# Reading a nanobody interface with VapC, mutation by mutation

Our target is the tRNA(fMet)-specific endonuclease VapC from Lentisphaerota: MKKIFIDTNILLDVLLKRPEFHQAAAHIWADCESGKAEGCISAISLNNLHFIMARKAGKNHAIESVRIVLNIFEVIPLDDKILRLAAELPHKDFEDAIQLFSAVQSKADCIITRDTSHFPKEYLPVISPTDYLQAL

Our binder starts as this nanobody: EVQLVESGGGLVQTGGSLRLSCTASGSIFSFFSMGWYRQVPGTQYELVAGILFNGVIYYEDSVKGRFTISRDNAKNTLYLQMNSLKPEDTGMYYCAGRLRSTGEKSWGQGTQVTVSS

Backbone model:
Amino acid sequence: MKKIFIDTNILLDVLLKRPEFHQAAAHIWADCESGKAEGCISAISLNNLHFIMARKAGKNHAIESVRIVLNIFEVIPLDDKILRLAAELPHKDFEDAIQLFSAVQSKADCIITRDTSHFPKEYLPVISPTDYLQAL
Amino acid sequence: EVQLVESGGGLVQTGGSLRLSCTASGSIFSFFSMGWYRQVPGTQYELVAGILFNGVIYYEDSVKGRFTISRDNAKNTLYLQMNSLKPEDTGMYYCAGRLRSTGEKSWGQGTQVTVSS
């Protein structure tokens, strides 16, 4: 079974039904929900997901979304080690660095993201949603 | 515990149609997502069609255009309309839903679909 680390934006593509993106994201989500793949996420992703969902769809939908994600995806604990590694990375986006090192610590087989250029490639494969679906 | 009961399976010729039904013993809203899975003996369960928590519909590529998933909330029933059936569609079909309360999948007992040449 392939263990895939899911970028927060993939979850949001589904939750917000983002045009152009939600179909590929829904396929990946369905693979995780059905057990075809083992999906994992950073603990910080839930905080950020709640913030965005509360603004876009209201607090009730935001907490419901958090509960659903918790029921489907493995949450990688955020610890001091991940944070220290993320802080040392020469990178503009701290959340992406936390996601990277969460994926590494969890021994994920790859990171799934639309923003492949935002992740260094020397740690593990970084794969777009369309490339993930083509490799099926 | 909410139970799921499938019906509508059977033997059908290639090119034929079947409609599967899955009725929940309580409110279908007990589930945040529902779907139809199939298993050919000796294989893993495969999600054939699903309705995700926000209403987004998923179809496995081999059934897209031939199968239609739908839900009647008033009847607490999930449907799978299967058209243009092929021998490769033969298998045991299960209705499953994820409970809002626990996140666990609740499964029906399955209904056999057999497509003859």

The site is mostly helical. Target residues L15, W29, I68 and I72 offer nonpolar surface, with charged K17, E33 and E64 nearby. The nanobody meets it with its three CDR loops and some framework, all numbered sequentially rather than by an antibody scheme.

Every structure and binding effect we discuss is a model's prediction, not an experimental result. We compare each mutant with the parent sequence, meaning the best design so far.

## 1. F53L + G103Q

We begin with F53 in CDR2, which rests against target L15, W29 and I68, and G103 in CDR3, which grazes target N71. The mutant ranks far worse and cannot be placed reliably. Leucine may be too small for that patch, or glutamine too bulky for the loop.

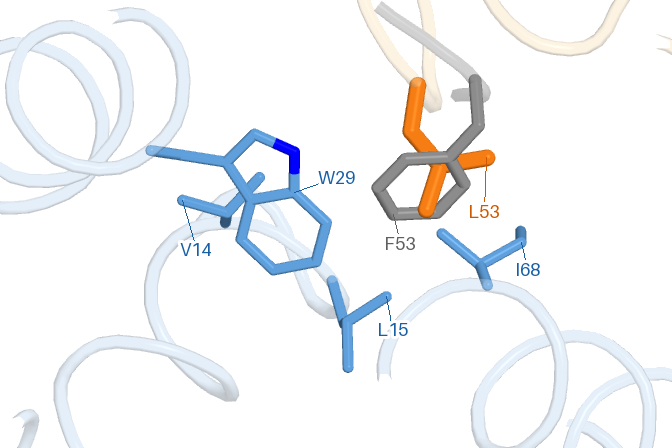
F53L beside target V14, L15, W29 and I68, with the old side chain gray, the new one orange and target residues blue. Only one of the repeated predictions is pictured each time, with dashes for its possible hydrogen bonds; the text follows the consensus of the predictions, so the two can differ.

## 2. S33R + Y58N

Binder S33 hydrogen-bonds to target E33, and binder Y58 lies against target H27 and A30. Predicted binding is much worse, with no dependable pose. Arginine may not fit despite its complementary charge, and asparagine offers less packing surface than tyrosine.

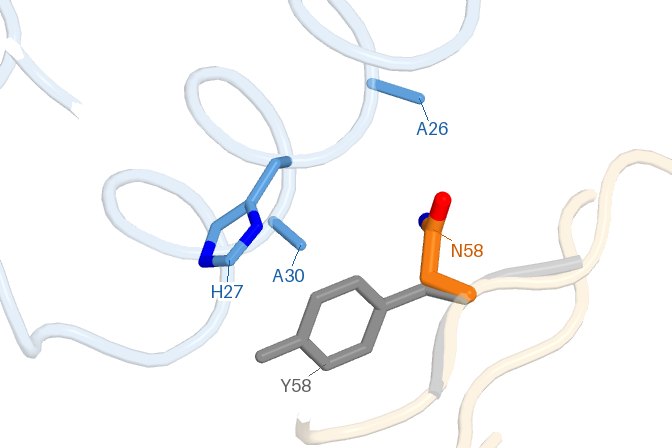
Y58N, laid onto the parent's pose, with target A26, H27 and A30.

## 3. L52M + N54F

In CDR2, L52 touches target A26 and W29, while N54 contacts target K17 and hydrogen-bonds to the target backbone at V14. The modelled interaction gets weaker. M52 keeps W29 but loses A26. F54 retains a backbone bond to K17 and reaches target E64, but its ring cannot bond to V14, which may be part of the cost.

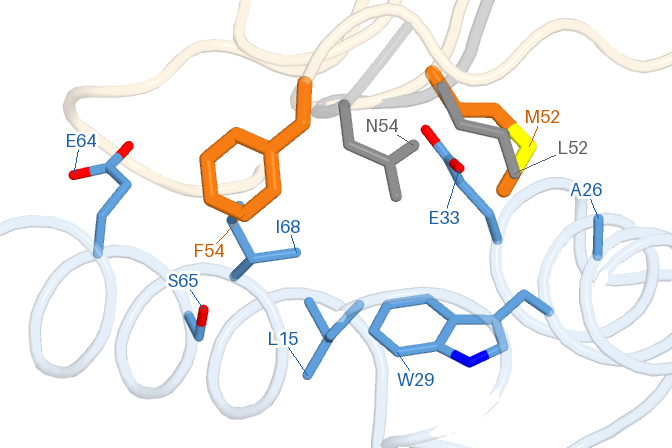
L52M + N54F with target L15, A26, W29, E33, E64, S65 and I68.

## 4. S33T

Now we add a methyl group to S33, the CDR1 residue bonded to target E33. This ranks better and becomes the parent sequence.

Threonine keeps the bond, and the pose shifts. Binder F32 leaves target N71 and I72 for L15, and binder N54 gains a hydrogen bond to the L15 backbone. Binder L47 picks up target A30, while binder L52 loses target W29. The benefit probably comes from this reseating.

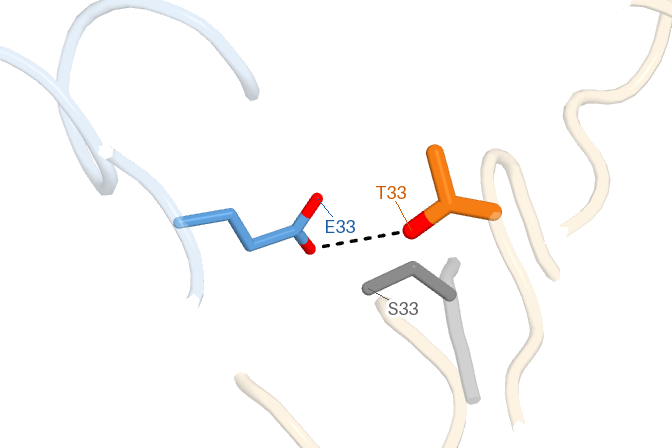
S33T beside target E33.

## 5. E104R

Here we reverse the charge of binder E104, which only brushes target N71. The mutant is predicted to bind better, so we keep it. Arginine also just brushes N71, leaving the gain unexplained by contacts. A positive charge may suit a site containing target E33 and E64.

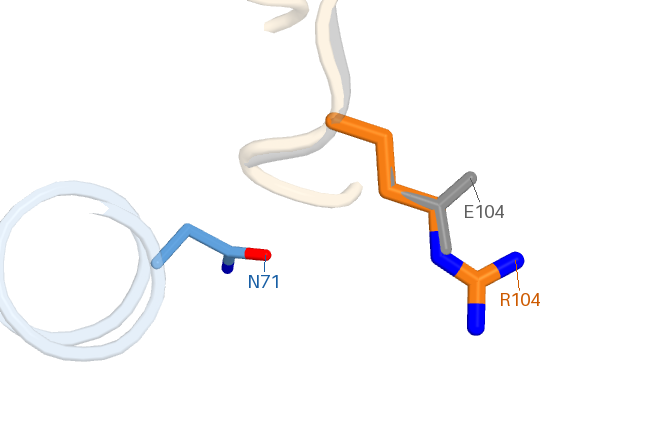
E104R beside target N71.

## 6. R98G + G103N

Binder R98 forms a salt bridge with target E33 and lies along I68 and I72. Binder G103 skims target R67, I68 and N71. The pair ranks far worse, and no convincing complex emerges. Losing arginine's charge and packing is a plausible cause, though asparagine could also crowd the loop.

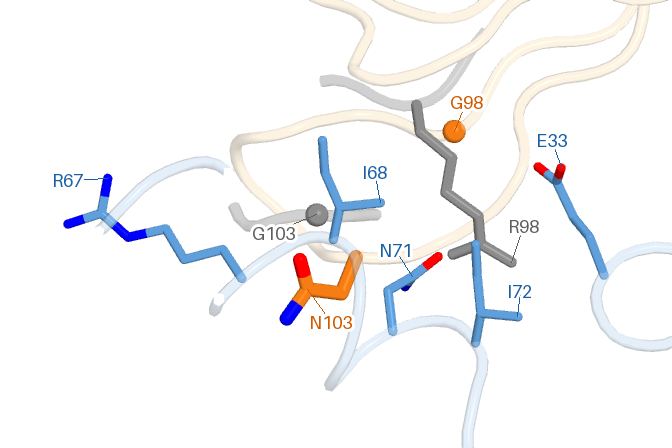
R98G + G103N with target E33, R67, I68, N71 and I72.

## 7. N54G + T102I

Binder N54 hydrogen-bonds to the target backbone at V14 and L15, and the backbone of binder T102 bonds to target N71. Modelled binding gets much weaker, and the pose is uncertain. Glycine has no side chain to replace asparagine's amide, but we cannot separate that loss from the effect of isoleucine.

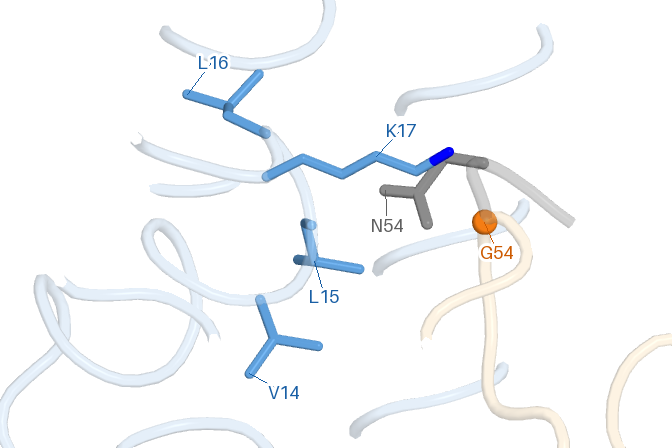
N54G with target V14, L15, L16 and K17.

## 8. Y58H + R104Y

Binder Y58 covers target H27 and A30, while binder R104 sits at the edge of target N71. This mutant is predicted to bind far worse, without a trustworthy pose. Histidine's smaller, more polar ring may pack less well, and tyrosine removes a possibly helpful charge.

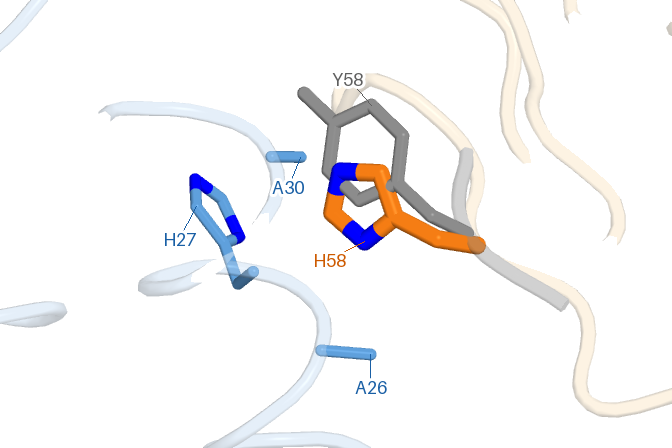
Y58H, laid onto the parent's pose, with target A26, H27 and A30.

## 9. F32L + R100Y

F32 in CDR1 nestles among target L15, S65 and I68, and R100 in CDR3 forms a salt bridge with target E64. The result ranks far worse. L32 holds only I68. Y100 still touches E64 and hydrogen-bonds to target R67, but the charge pair is gone. Extra packing by binder L52 and F53 apparently cannot compensate.

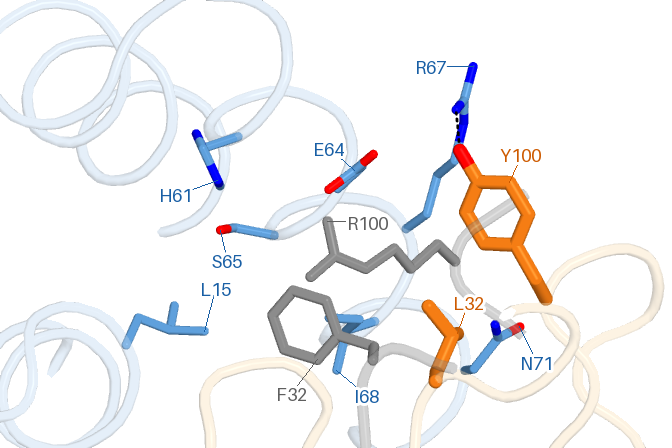
F32L + R100Y with target L15, H61, E64, S65, R67, I68 and N71.

## 10. S30R + G55D

Binder S30 has no lasting target contact, and binder G55 grazes target K17. The modelled interaction gets stronger, and both mutations enter the parent sequence. Neither new side chain adds a firm contact, although binder K105 gains a salt bridge with target E33. The effect may be indirect, through loop shape or longer-range electrostatics.

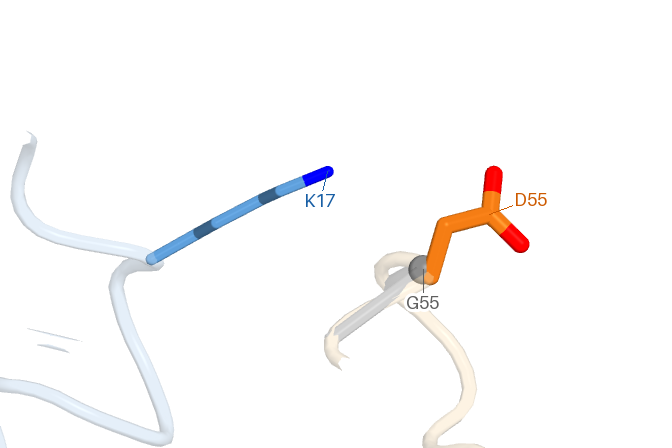
G55D beside target K17.

## 11. F32L + S101F

Binder F32 now touches target L15, E64, S65 and I68, and the backbone of binder S101 bonds to target R67. We get far worse predicted binding. L32 reaches just R67 and I68, F101 loses the backbone bond, and binder R98 loses some packing. Contacts form elsewhere, but seemingly too little is regained to offset these losses.

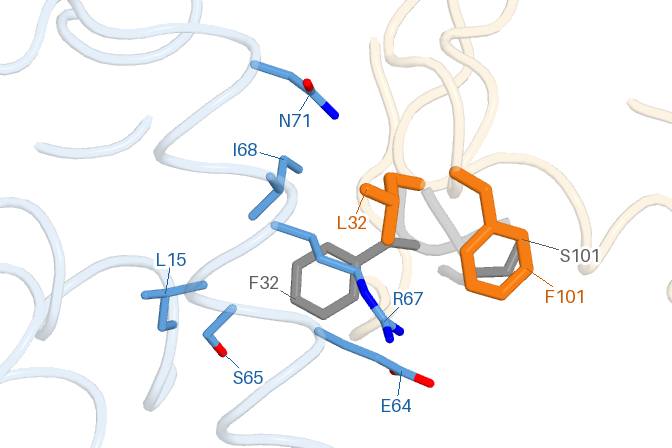
F32L + S101F with target L15, E64, S65, R67, I68 and N71.

## 12. D55G

What if binder D55, in slight contact with target K17, returns to glycine while binder R30 stays? The mutant ranks worse, so the parent sequence stands. Glycine grazes K17 too, but the salt bridge from binder K105 to target E33 disappears. Aspartate seems to help indirectly in this background.

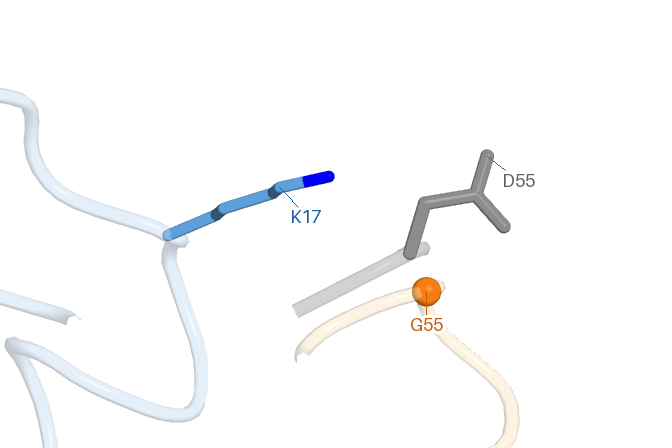
D55G beside target K17.

## 13. N54T + R100G

Binder N54 bonds to the target backbone at V14 and L15. Binder R100 pairs with target E64, and its backbone bonds to target R67. The modelled interaction is far weaker, with no reliable placement. Threonine may be too short to replace the amide, and glycine cannot form a salt bridge.

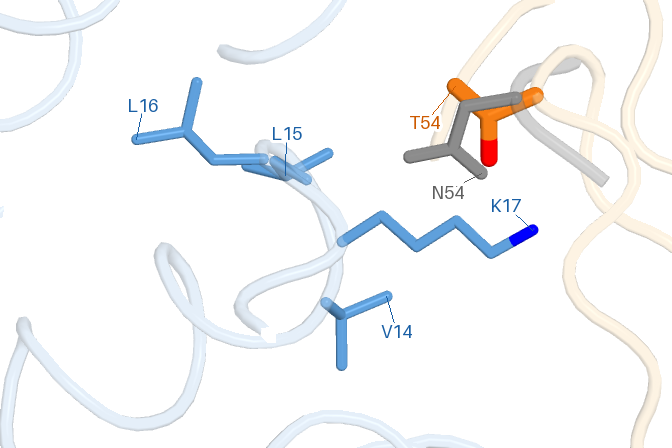
N54T, laid onto the parent's pose, with target V14, L15, L16 and K17.

## 14. R98K + R100N

These CDR3 arginines pair with target E33 and E64 respectively, and R98 also lies against target I68, N71 and I72. Replacing them ranks far worse and leaves the pose unresolved. Lysine keeps the charge but lacks arginine's flat guanidinium group, while asparagine is short and neutral. Either could be responsible.

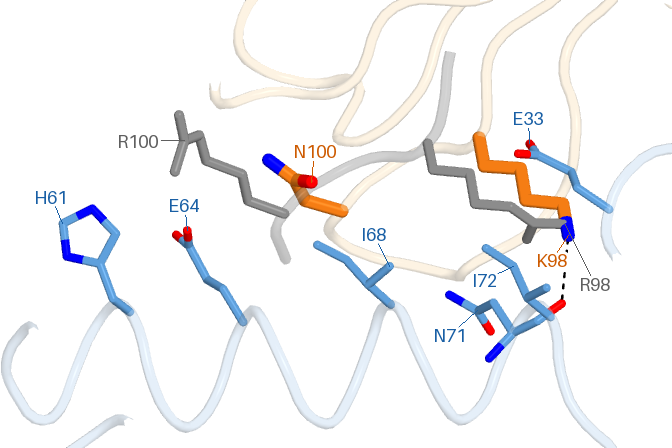
R98K + R100N with target E33, H61, E64, I68, N71 and I72.

## 15. S101R + G103V

Binder S101 bonds through its backbone to target R67, and binder G103 lightly touches target R67, I68 and N71. This pair is predicted to bind much worse. Valine packs against those same residues, yet binder positions 100 to 102 lose their backbone bonds to R67 and N71. Added bulk may lift the loop off the helix, and R101 may also repel R67.

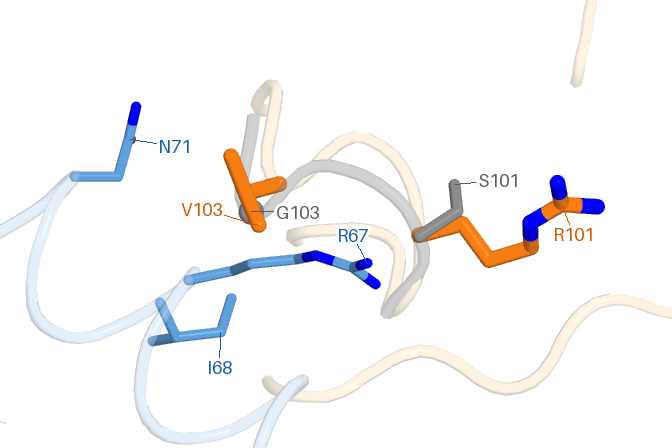
S101R + G103V with target R67, I68 and N71.

## 16. F29S + D55G

F29 in CDR1 makes no persistent target contact, and D55 in CDR2 brushes target K17. The mutant ranks better, and we carry both mutations forward. The contacts look unchanged and offer no explanation. Because D55G alone ranks worse on the same parent sequence, the gain points to F29S, perhaps through the conformation of CDR1.

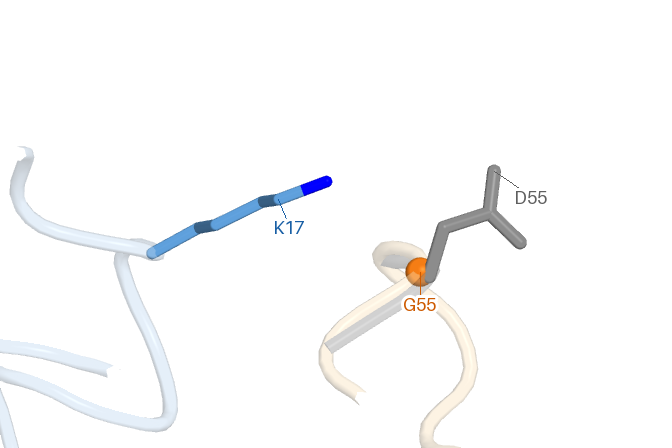
D55G beside target K17.

## 17. F32Y + G55L

Binder F32 sits among target L15, E64, S65 and I68, while binder G55 skims target K17. The modelled interaction becomes much weaker. Y32 keeps only I68 and hydrogen-bonds to target N71, and L55 grazes L15 and K17. Binder N54 loses its bonds to the target backbone, and binder F53 trades target H61 for I68. The hydroxyl may redirect the ring, or leucine may distort CDR2.

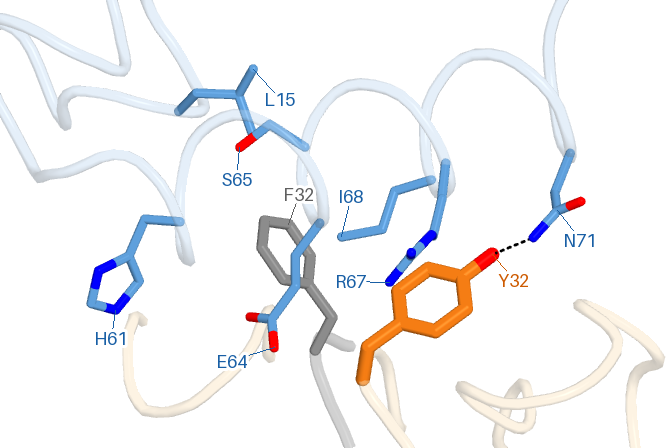
F32Y with target L15, H61, E64, S65, R67, I68 and N71.

## What this target wants

Our best design is mutant 16, which carries F29S + S30R + S33T + E104R and ranks far better than the start, with a confidently predicted interface.

Its sequence is: EVQLVESGGGLVQTGGSLRLSCTASGSISRFFTMGWYRQVPGTQYELVAGILFNGVIYYEDSVKGRFTISRDNAKNTLYLQMNSLKPEDTGMYYCAGRLRSTGRKSWGQGTQVTVSS

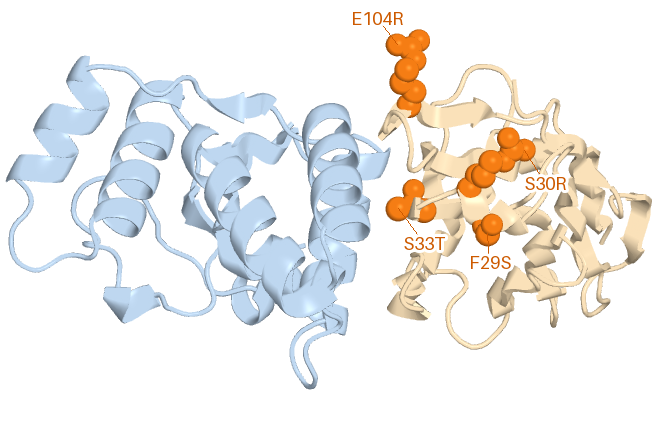
The final complex, with the target pale blue, the binder pale orange and side chains that differ from the start as orange spheres.

Notice that the retained mutations lie outside the main contacts. At those contacts, the predictions favor phenylalanine at binder position 32, against target L15, E64, S65 and I68. In CDR2, they favor asparagine at 54 for the target backbone at V14 and L15, and tyrosine at 58 over target H27 and A30. Binder L47, L52, F53 and V56 add nonpolar packing.

In CDR3, they favor positive side chains facing the target's acids: R98 and K105 at E33, and R100 at E64. Small residues at 101 and 103 appear to let the loop backbone bond to target R67 and N71. Framework E60 adds a salt bridge with target K36.

Around that core, the predictions favor threonine at binder position 33, arginine over glutamate at 104, and serine over phenylalanine at 29. They argue against shrinking the contacting aromatics, adding a hydroxyl to F32, replacing N54 or the salt-bridging arginines, and crowding the loops. Those warnings all come from paired mutations, so each position's share remains an inference.